Mutating a minibinder against 8-oxo-dGTP diphosphatase

The target is 8-oxo-dGTP diphosphatase from Oscillospiraceae: MHRVFGTKENAEYYDREGVYLIPICGDKVGVVRTSRGYFLVGGGIESGESHTECIERECAEETGYKAYVKGRLCSAETYCLHDTIGYFHPIQTYYVGELLSKVSESAEKDHEFLWVTYDEIKGKMYFEMQDWALELVFEKICTK

The starting binder has 63 residues: MITIEELLELMRRYNVPDVDEEEIRRVFDENIAKGSRSRALKRIADLFNSEQLRHFRRALKYV

In silico complex, binder last:
């Protein structure tokens, strides 16, 4: 399952590929609160990494937790005009999983990892495509 | 819209290694003139090796 958000203009876009985790604990999802809004844990794949290895590295760096990746959920891309970057084209692949034990301290002091219910976070992700991914988990999977 | 001064400050904060700031300014200015800020960021990223690019991507991750 893959979804395209926005409309591609005739312009040169800054492309940014990444892989992201939706960590589940009971009825809660793990998110990162930043000054820009709420994000899923994840980032760009470094040379030689699998998607799972990338998610594990990013999770440890951002939250200090060890990630457990269960499976691929979906992917999405957005064509937008970003207030800082300009013409921006993020491409994101989403995995469902869990957080295990804490293995280090978070590297980002200005960011806060939170467990929230879906009702608390619905429609509040910085990226609309991340809202859509959470909708798939909590509305589609739960209703079957 | 990110300015060149804001970009260089972010790159310093996120410890992008071995940066030639005068070259970055030149590439930024040239590519703003020819197109857009996103073109400029793309061309700057093209200058970097994999280690520099890792730090650069982190500098821009949450902007």
């Amino acid at each position: 399952m893959h979804r395209v958000f926005g409309t591609k203009e005739n312009a040169e876009y800054y492309d940014r590929e990444g892989v992201y985790l939706i960590p589940i604990c009971g009825d809660k999802v793990g998110v990162v609160r930043t000054s820009r809004g709420y994000f899923l844990v994840g980032g760009g794949i470094e040379s030689g990494e699998s998607h799972t290895e990338c998610i594990e590295r990013e999770c440890a760096e951002e939250t200090g937790y060890k990630a457990y990746v269960k499976g691929r959920l979906c992917s999405a891309e957005t064509y937008c005009l970003h207030d800082t970057i300009g013409y921006f084209h993020p491409i994101q692949t989403y995995y469902v999983g869990e957080l295990l034990s804490k293995v280090s301290e978070s590297a980002e002091k200005d960011h806060e990892f939170l467990w929230v219910t879906y009702d608390e976070i619905k429609g509040k992700m910085y990226f609309e495509m991340q809202d859509w991914a959470l909708e798939l988990v909590f509305e589609k999977i739960c209703t079957k | 819209m990110i300015t060149i001064e804001e970009l260089l400050e972010l790159m310093r904060r996120y410890n992008v290694p071995d940066v030639d700031e005068e070259e970055i300014r030149r590439v930024f200015d040239e590519n703003i003139a020819k197109g857009s800020r996103s073109r400029a960021l793309k061309r700057i990223a093209d200058l970097f090796n994999s280690e520099q690019l890792r730090h650069f991507r982190r500098a821009l991750k949450y902007v």

The site on the target includes a loop from His82 to Gly86, a stretch from Glu12 to Arg16, and an acidic helix bearing Glu58, Glu61 and Glu62. The binder meets it with both chain ends and its third and fourth helices.

All structures and outcomes here are computed predictions, not measurements. Each trial mutates the parent, the best binder so far, and only a predicted gain is carried forward.

What happens on changing arginine 54 to tryptophan and tyrosine 62 to phenylalanine? The result is a predicted loss, with no reliable placement of the binder. In the parent, Arg54 forms a salt bridge with target Glu46, and Tyr62 hydrogen-bonds to target Glu62. Neither replacement can make the same bond, so either could be responsible.

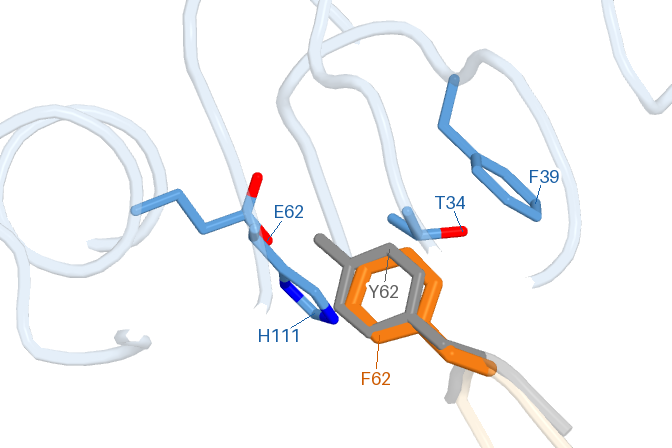
Tyrosine 62 (gray) to phenylalanine (orange), with target Thr34, Phe39, Glu62 and His111 in blue. Each close-up shows one of several predicted models, with close polar atoms joined by dashes; only those that persist from model to model count as bonds in the text.

How about arginine 43 to lysine with phenylalanine 56 to leucine? This is expected to hurt, and the binding mode becomes uncertain. Binder Arg43 pairs with target Glu12, while Phe56 only grazes target Tyr14. Charge and hydrophobicity are preserved, which suggests that reach or shape matters.

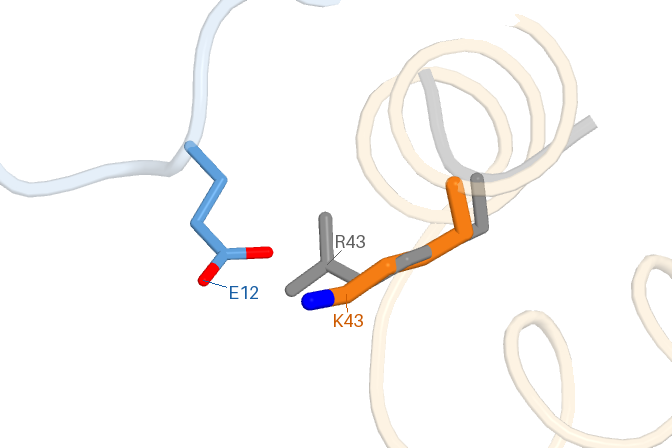
Arginine 43 to lysine, beside target Glu12.

What comes of isoleucine 2 to threonine and serine 36 to tyrosine? A large predicted loss follows, leaving no convincing complex. Binder Ile2 rests against target Thr84, their backbones hydrogen-bonded, while Ser36 sits at the interface's edge. Threonine may weaken that packing, or tyrosine may crowd the edge.

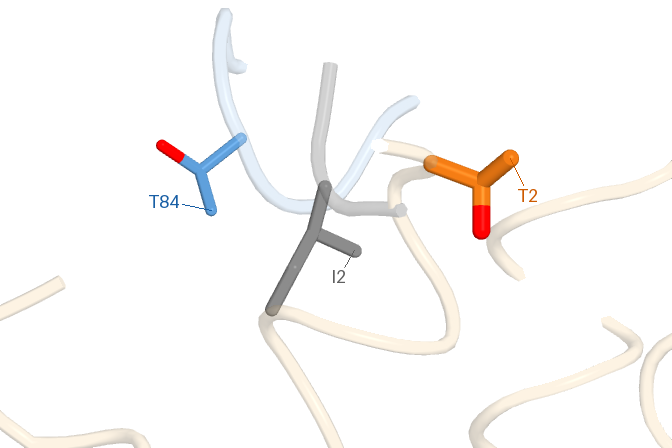
Isoleucine 2 to threonine, laid onto the parent's pose near target Thr84.

Does changing methionine 1 to leucine and arginine 37 to asparagine matter? It yields a predicted gain, and both mutations are kept. Leu1 retains the backbone hydrogen bond to target Asp83. Where Arg37 only brushes the target loop, Asn37 bonds backbone to backbone with its Ile85, and binder Ser36 gains contacts with target Gly86 and Tyr87. A closer fit to this loop may explain the gain.

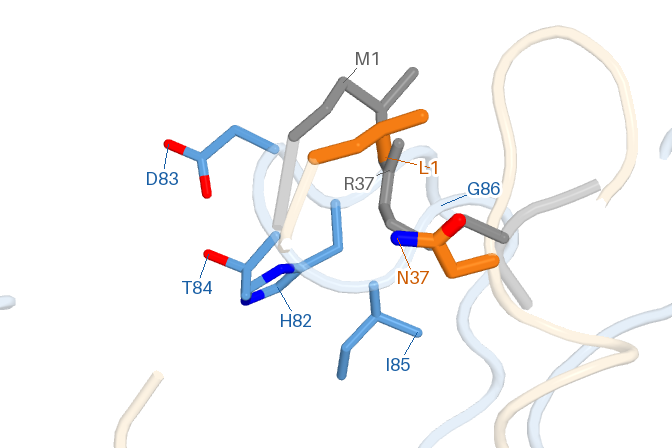
Methionine 1 to leucine and arginine 37 to asparagine, along target His82 to Gly86.

What about isoleucine 44 to valine and phenylalanine 56 to tyrosine? The predicted effect is positive, making this the new parent. Position 44 has no lasting target contact and position 56 skims target Tyr14, both before and after. The benefit may be indirect: binder Ser38 gains a hydrogen bond to target Ile85 and Lys42 a salt bridge to target Asp15, although Ser36 loses its recent contacts.

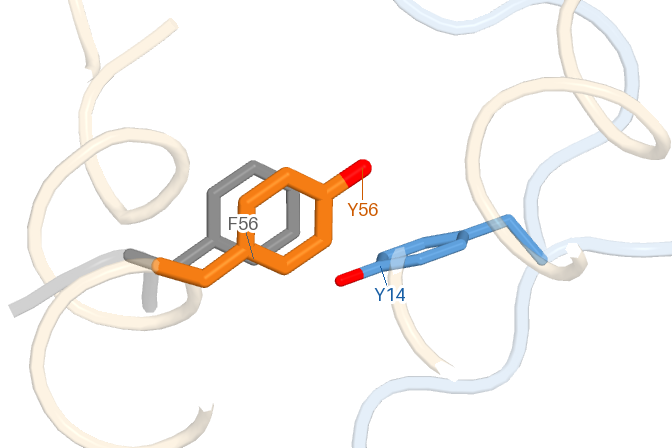
Phenylalanine 56 to tyrosine, beside target Tyr14.

How do serine 38 to threonine and valine 63 to alanine fare? They are expected to hurt. Thr38 keeps serine's contacts and adds target Tyr14, but the smaller Ala63, at the binder's tail, lets go of target His82 and Ile85. Salt bridges to target Glu12 and Asp15 also disappear, and these losses may outweigh the new contacts.

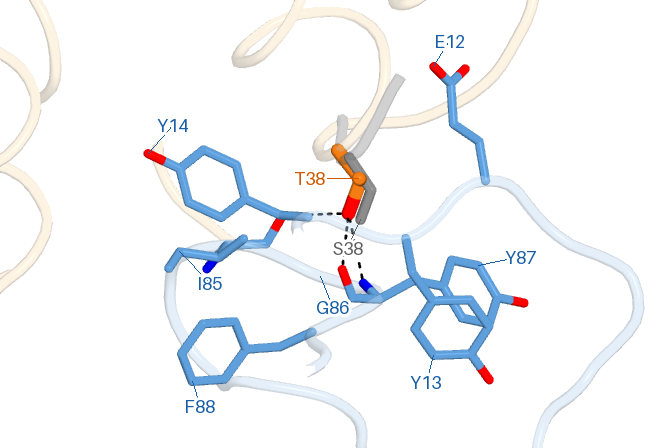
Serine 38 to threonine, among target Tyr13, Tyr14, Ile85 and Tyr87.

What follows from leucine 1 to glutamine and lysine 42 to arginine? The predicted effect is negative. Gln1 keeps the backbone bond to target Asp83. However, binder Lys42 bridges target Glu12 and Asp15, whereas Arg42 pairs only with Glu12. This may contribute, along with the hydrogen bonds that binder Ser38 loses to target Ile85 and Tyr87.

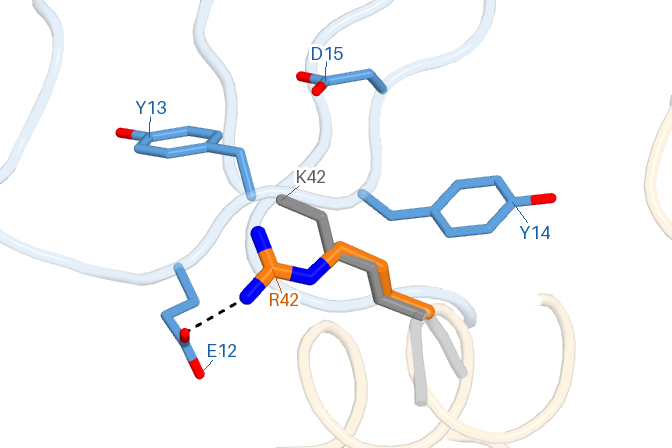
Lysine 42 to arginine, facing target Glu12 to Asp15.

And arginine 39 to isoleucine with lysine 61 to glutamate? The predicted loss is large, and the binder finds no dependable position. Isoleucine cannot replace Arg39's salt bridge to target Glu12. Binder Lys61 pairs with target Glu58 and Glu62, so glutamate there probably turns attraction into repulsion, though the two effects cannot be separated.

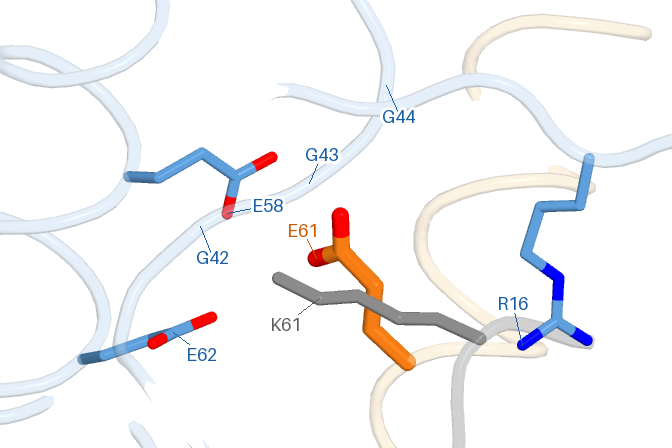
Lysine 61 to glutamate, laid onto the parent's pose near target Arg16, Gly42, Glu58 and Glu62.

What do leucine 1 to threonine and arginine 43 to tyrosine do? They are expected to hurt badly, and the binder shifts on the target. Thr1 loses the backbone bond to target Asp83 and merely brushes target Arg16. Uncharged Tyr43 gives up the salt bridge to target Glu12. Losing either anchor could allow the shift.

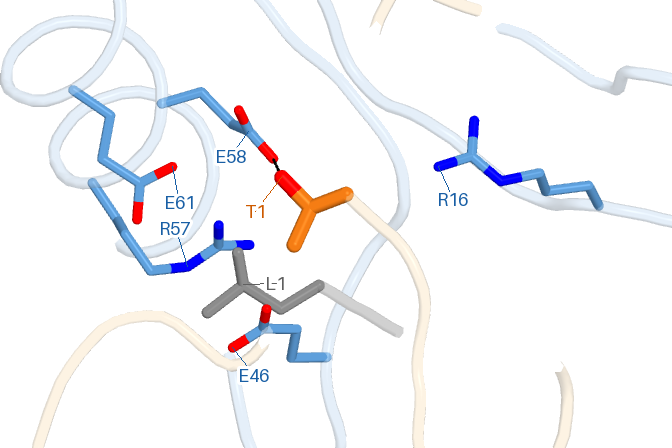
Leucine 1 to threonine, with the parent laid onto the variant's pose and target Arg16, Glu46, Arg57, Glu58 and Glu61 drawn.

How does the binder take isoleucine 2 to serine and leucine 60 to isoleucine? The predicted effect is strongly negative. Like leucine, Ile60 lies against target Tyr14 and bonds through its backbone to target Arg16. Small, polar Ser2 loses both packing and backbone bonding with target Thr84, making it the likelier cause.

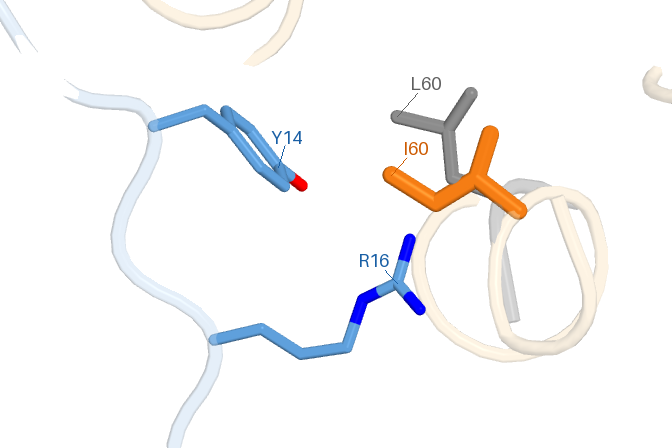
Leucine 60 to isoleucine, beside target Tyr14 and Arg16.

What of leucine 41 to tyrosine and leucine 60 to methionine? This pair brings a large predicted loss and no well-defined complex. Both parent leucines press against target Tyr14, and Leu41 also meets target Ile85. This hydrophobic patch may not suit a bulkier ring or a more flexible chain.

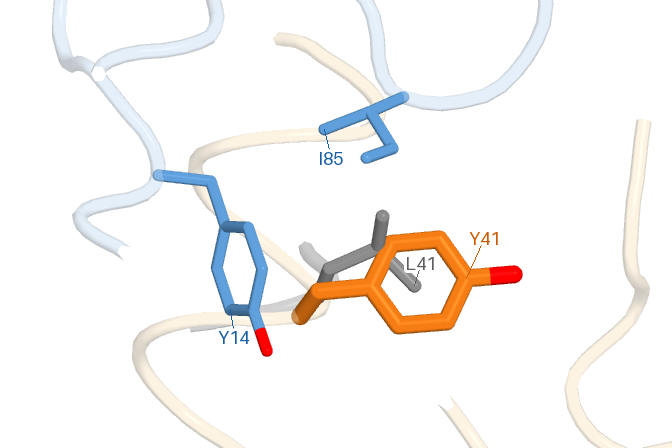
Leucine 41 to tyrosine, with target Tyr14 and Ile85.

Where do arginine 54 to lysine and tyrosine 62 to serine lead? Predicted binding is about unchanged, so the parent stays. Lys54 still touches target Glu46 but without the salt bridge, and Ser62 drops tyrosine's contacts with target Glu62, Glu108 and His111. These interactions therefore look dispensable, and the first trial's loss may owe more to the hydrophobic rings introduced than to the bonds removed.

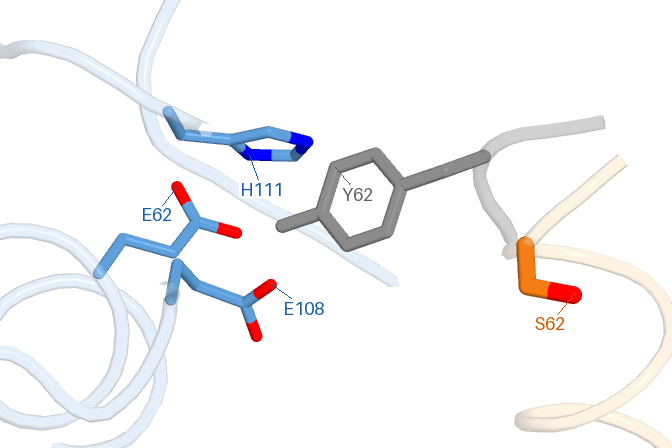
Tyrosine 62 to serine, with target Glu62, Glu108 and His111.

What results from asparagine 37 to serine and leucine 60 to tyrosine? The predicted loss is large, with the binder's placement unresolved. In this parent, Asn37 only lightly meets target Thr84 and Ile85. Tyrosine may be too big for Leu60's place against target Tyr14, though serine could contribute.

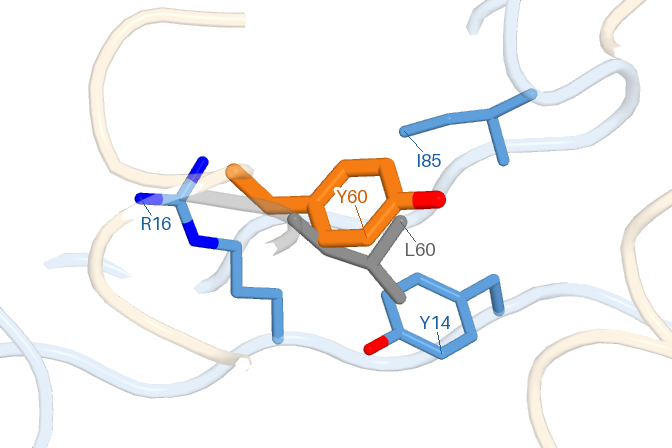
Leucine 60 to tyrosine, near target Tyr14, Arg16 and Ile85.

How about serine 36 to alanine and leucine 41 to arginine? These are expected to hurt greatly, and no trustworthy pose emerges. Binder Ser36 has little contact to lose, so suspicion falls on Arg41, which would put a charge against target Tyr14 and Ile85.

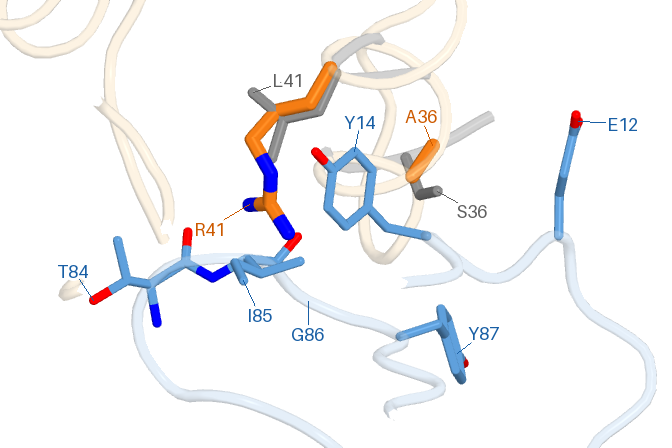
Leucine 41 to arginine and serine 36 to alanine, laid onto the parent's pose near target Glu12, Tyr14, Ile85 and Tyr87.

What happens with arginine 58 to lysine and leucine 60 to glycine? The predicted effect is sharply negative. Lys58 preserves the salt bridge to target Glu61. Gly60 keeps the backbone bond to target Arg16 but has no side chain to cover target Tyr14. It may also loosen the fourth helix, where Arg54 and Lys61 each lose a bond to the target.

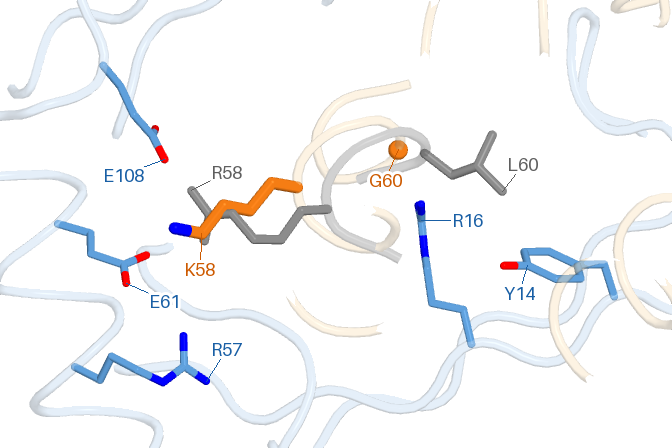
Arginine 58 to lysine and leucine 60 to glycine, with target Tyr14, Arg16, Arg57, Glu61 and Glu108.

How do serine 36 to asparagine and serine 38 to alanine fare? They are expected to help, and both are kept. Asn36 reaches the backbone of target Glu12 with a hydrogen bond that serine lacks. Ala38 gives up serine's side-chain hydrogen bonds, keeps the backbone bond to target Ile85, and nestles against target Tyr14 as well as Tyr13 and Tyr87. Either the new bond or the nonpolar fit could explain the gain.

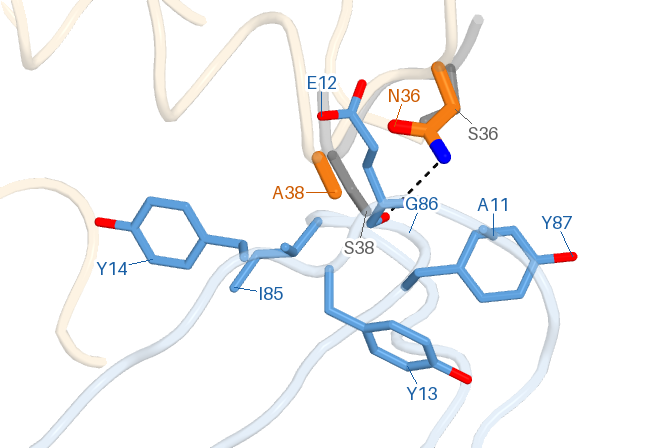
Serine 36 to asparagine and serine 38 to alanine, among target Glu12, Tyr13, Tyr14, Ile85 and Tyr87.

This is the best design overall, with a confidently modelled interface and a large predicted gain over the start. It carries Leu1, Asn36, Asn37, Ala38, Val44 and Tyr56: LITIEELLELMRRYNVPDVDEEEIRRVFDENIAKGNNARALKRVADLFNSEQLRHYRRALKYV

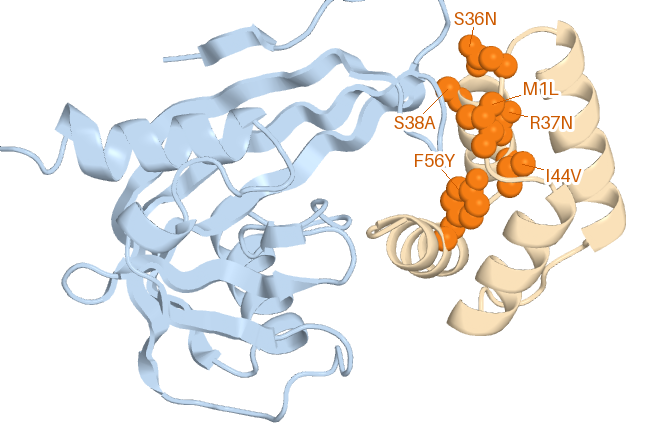
The final complex, with the target pale blue, the binder pale orange and side chains that differ from the start as orange spheres.

What does this target want from a binder? Because the mutations come in pairs, lessons about single positions are inferences. The predictions favor backbone hydrogen bonds from binder positions 1, 2 and 38 to target Asp83, Thr84 and Ile85, with hydrophobic side chains at 1, 2 and 63. They favor leucines at 41 and 60 near target Tyr14, although Leu60's packing is not evident in the final model. Small alanine at 38 suits the target's tyrosines when accompanied by asparagine at 36.

The predictions also favor keeping positive charge near the target's acids: binder Arg39, Lys42 and Arg43 toward target Glu12, and binder Lys61 between target Glu58 and Glu62. Binder positions 54 and 62 tolerate smaller polar residues. The changes to avoid appear to be a polar residue at 2, bulk or charge at 41, a much larger or smaller residue at 60, and an acid at 61.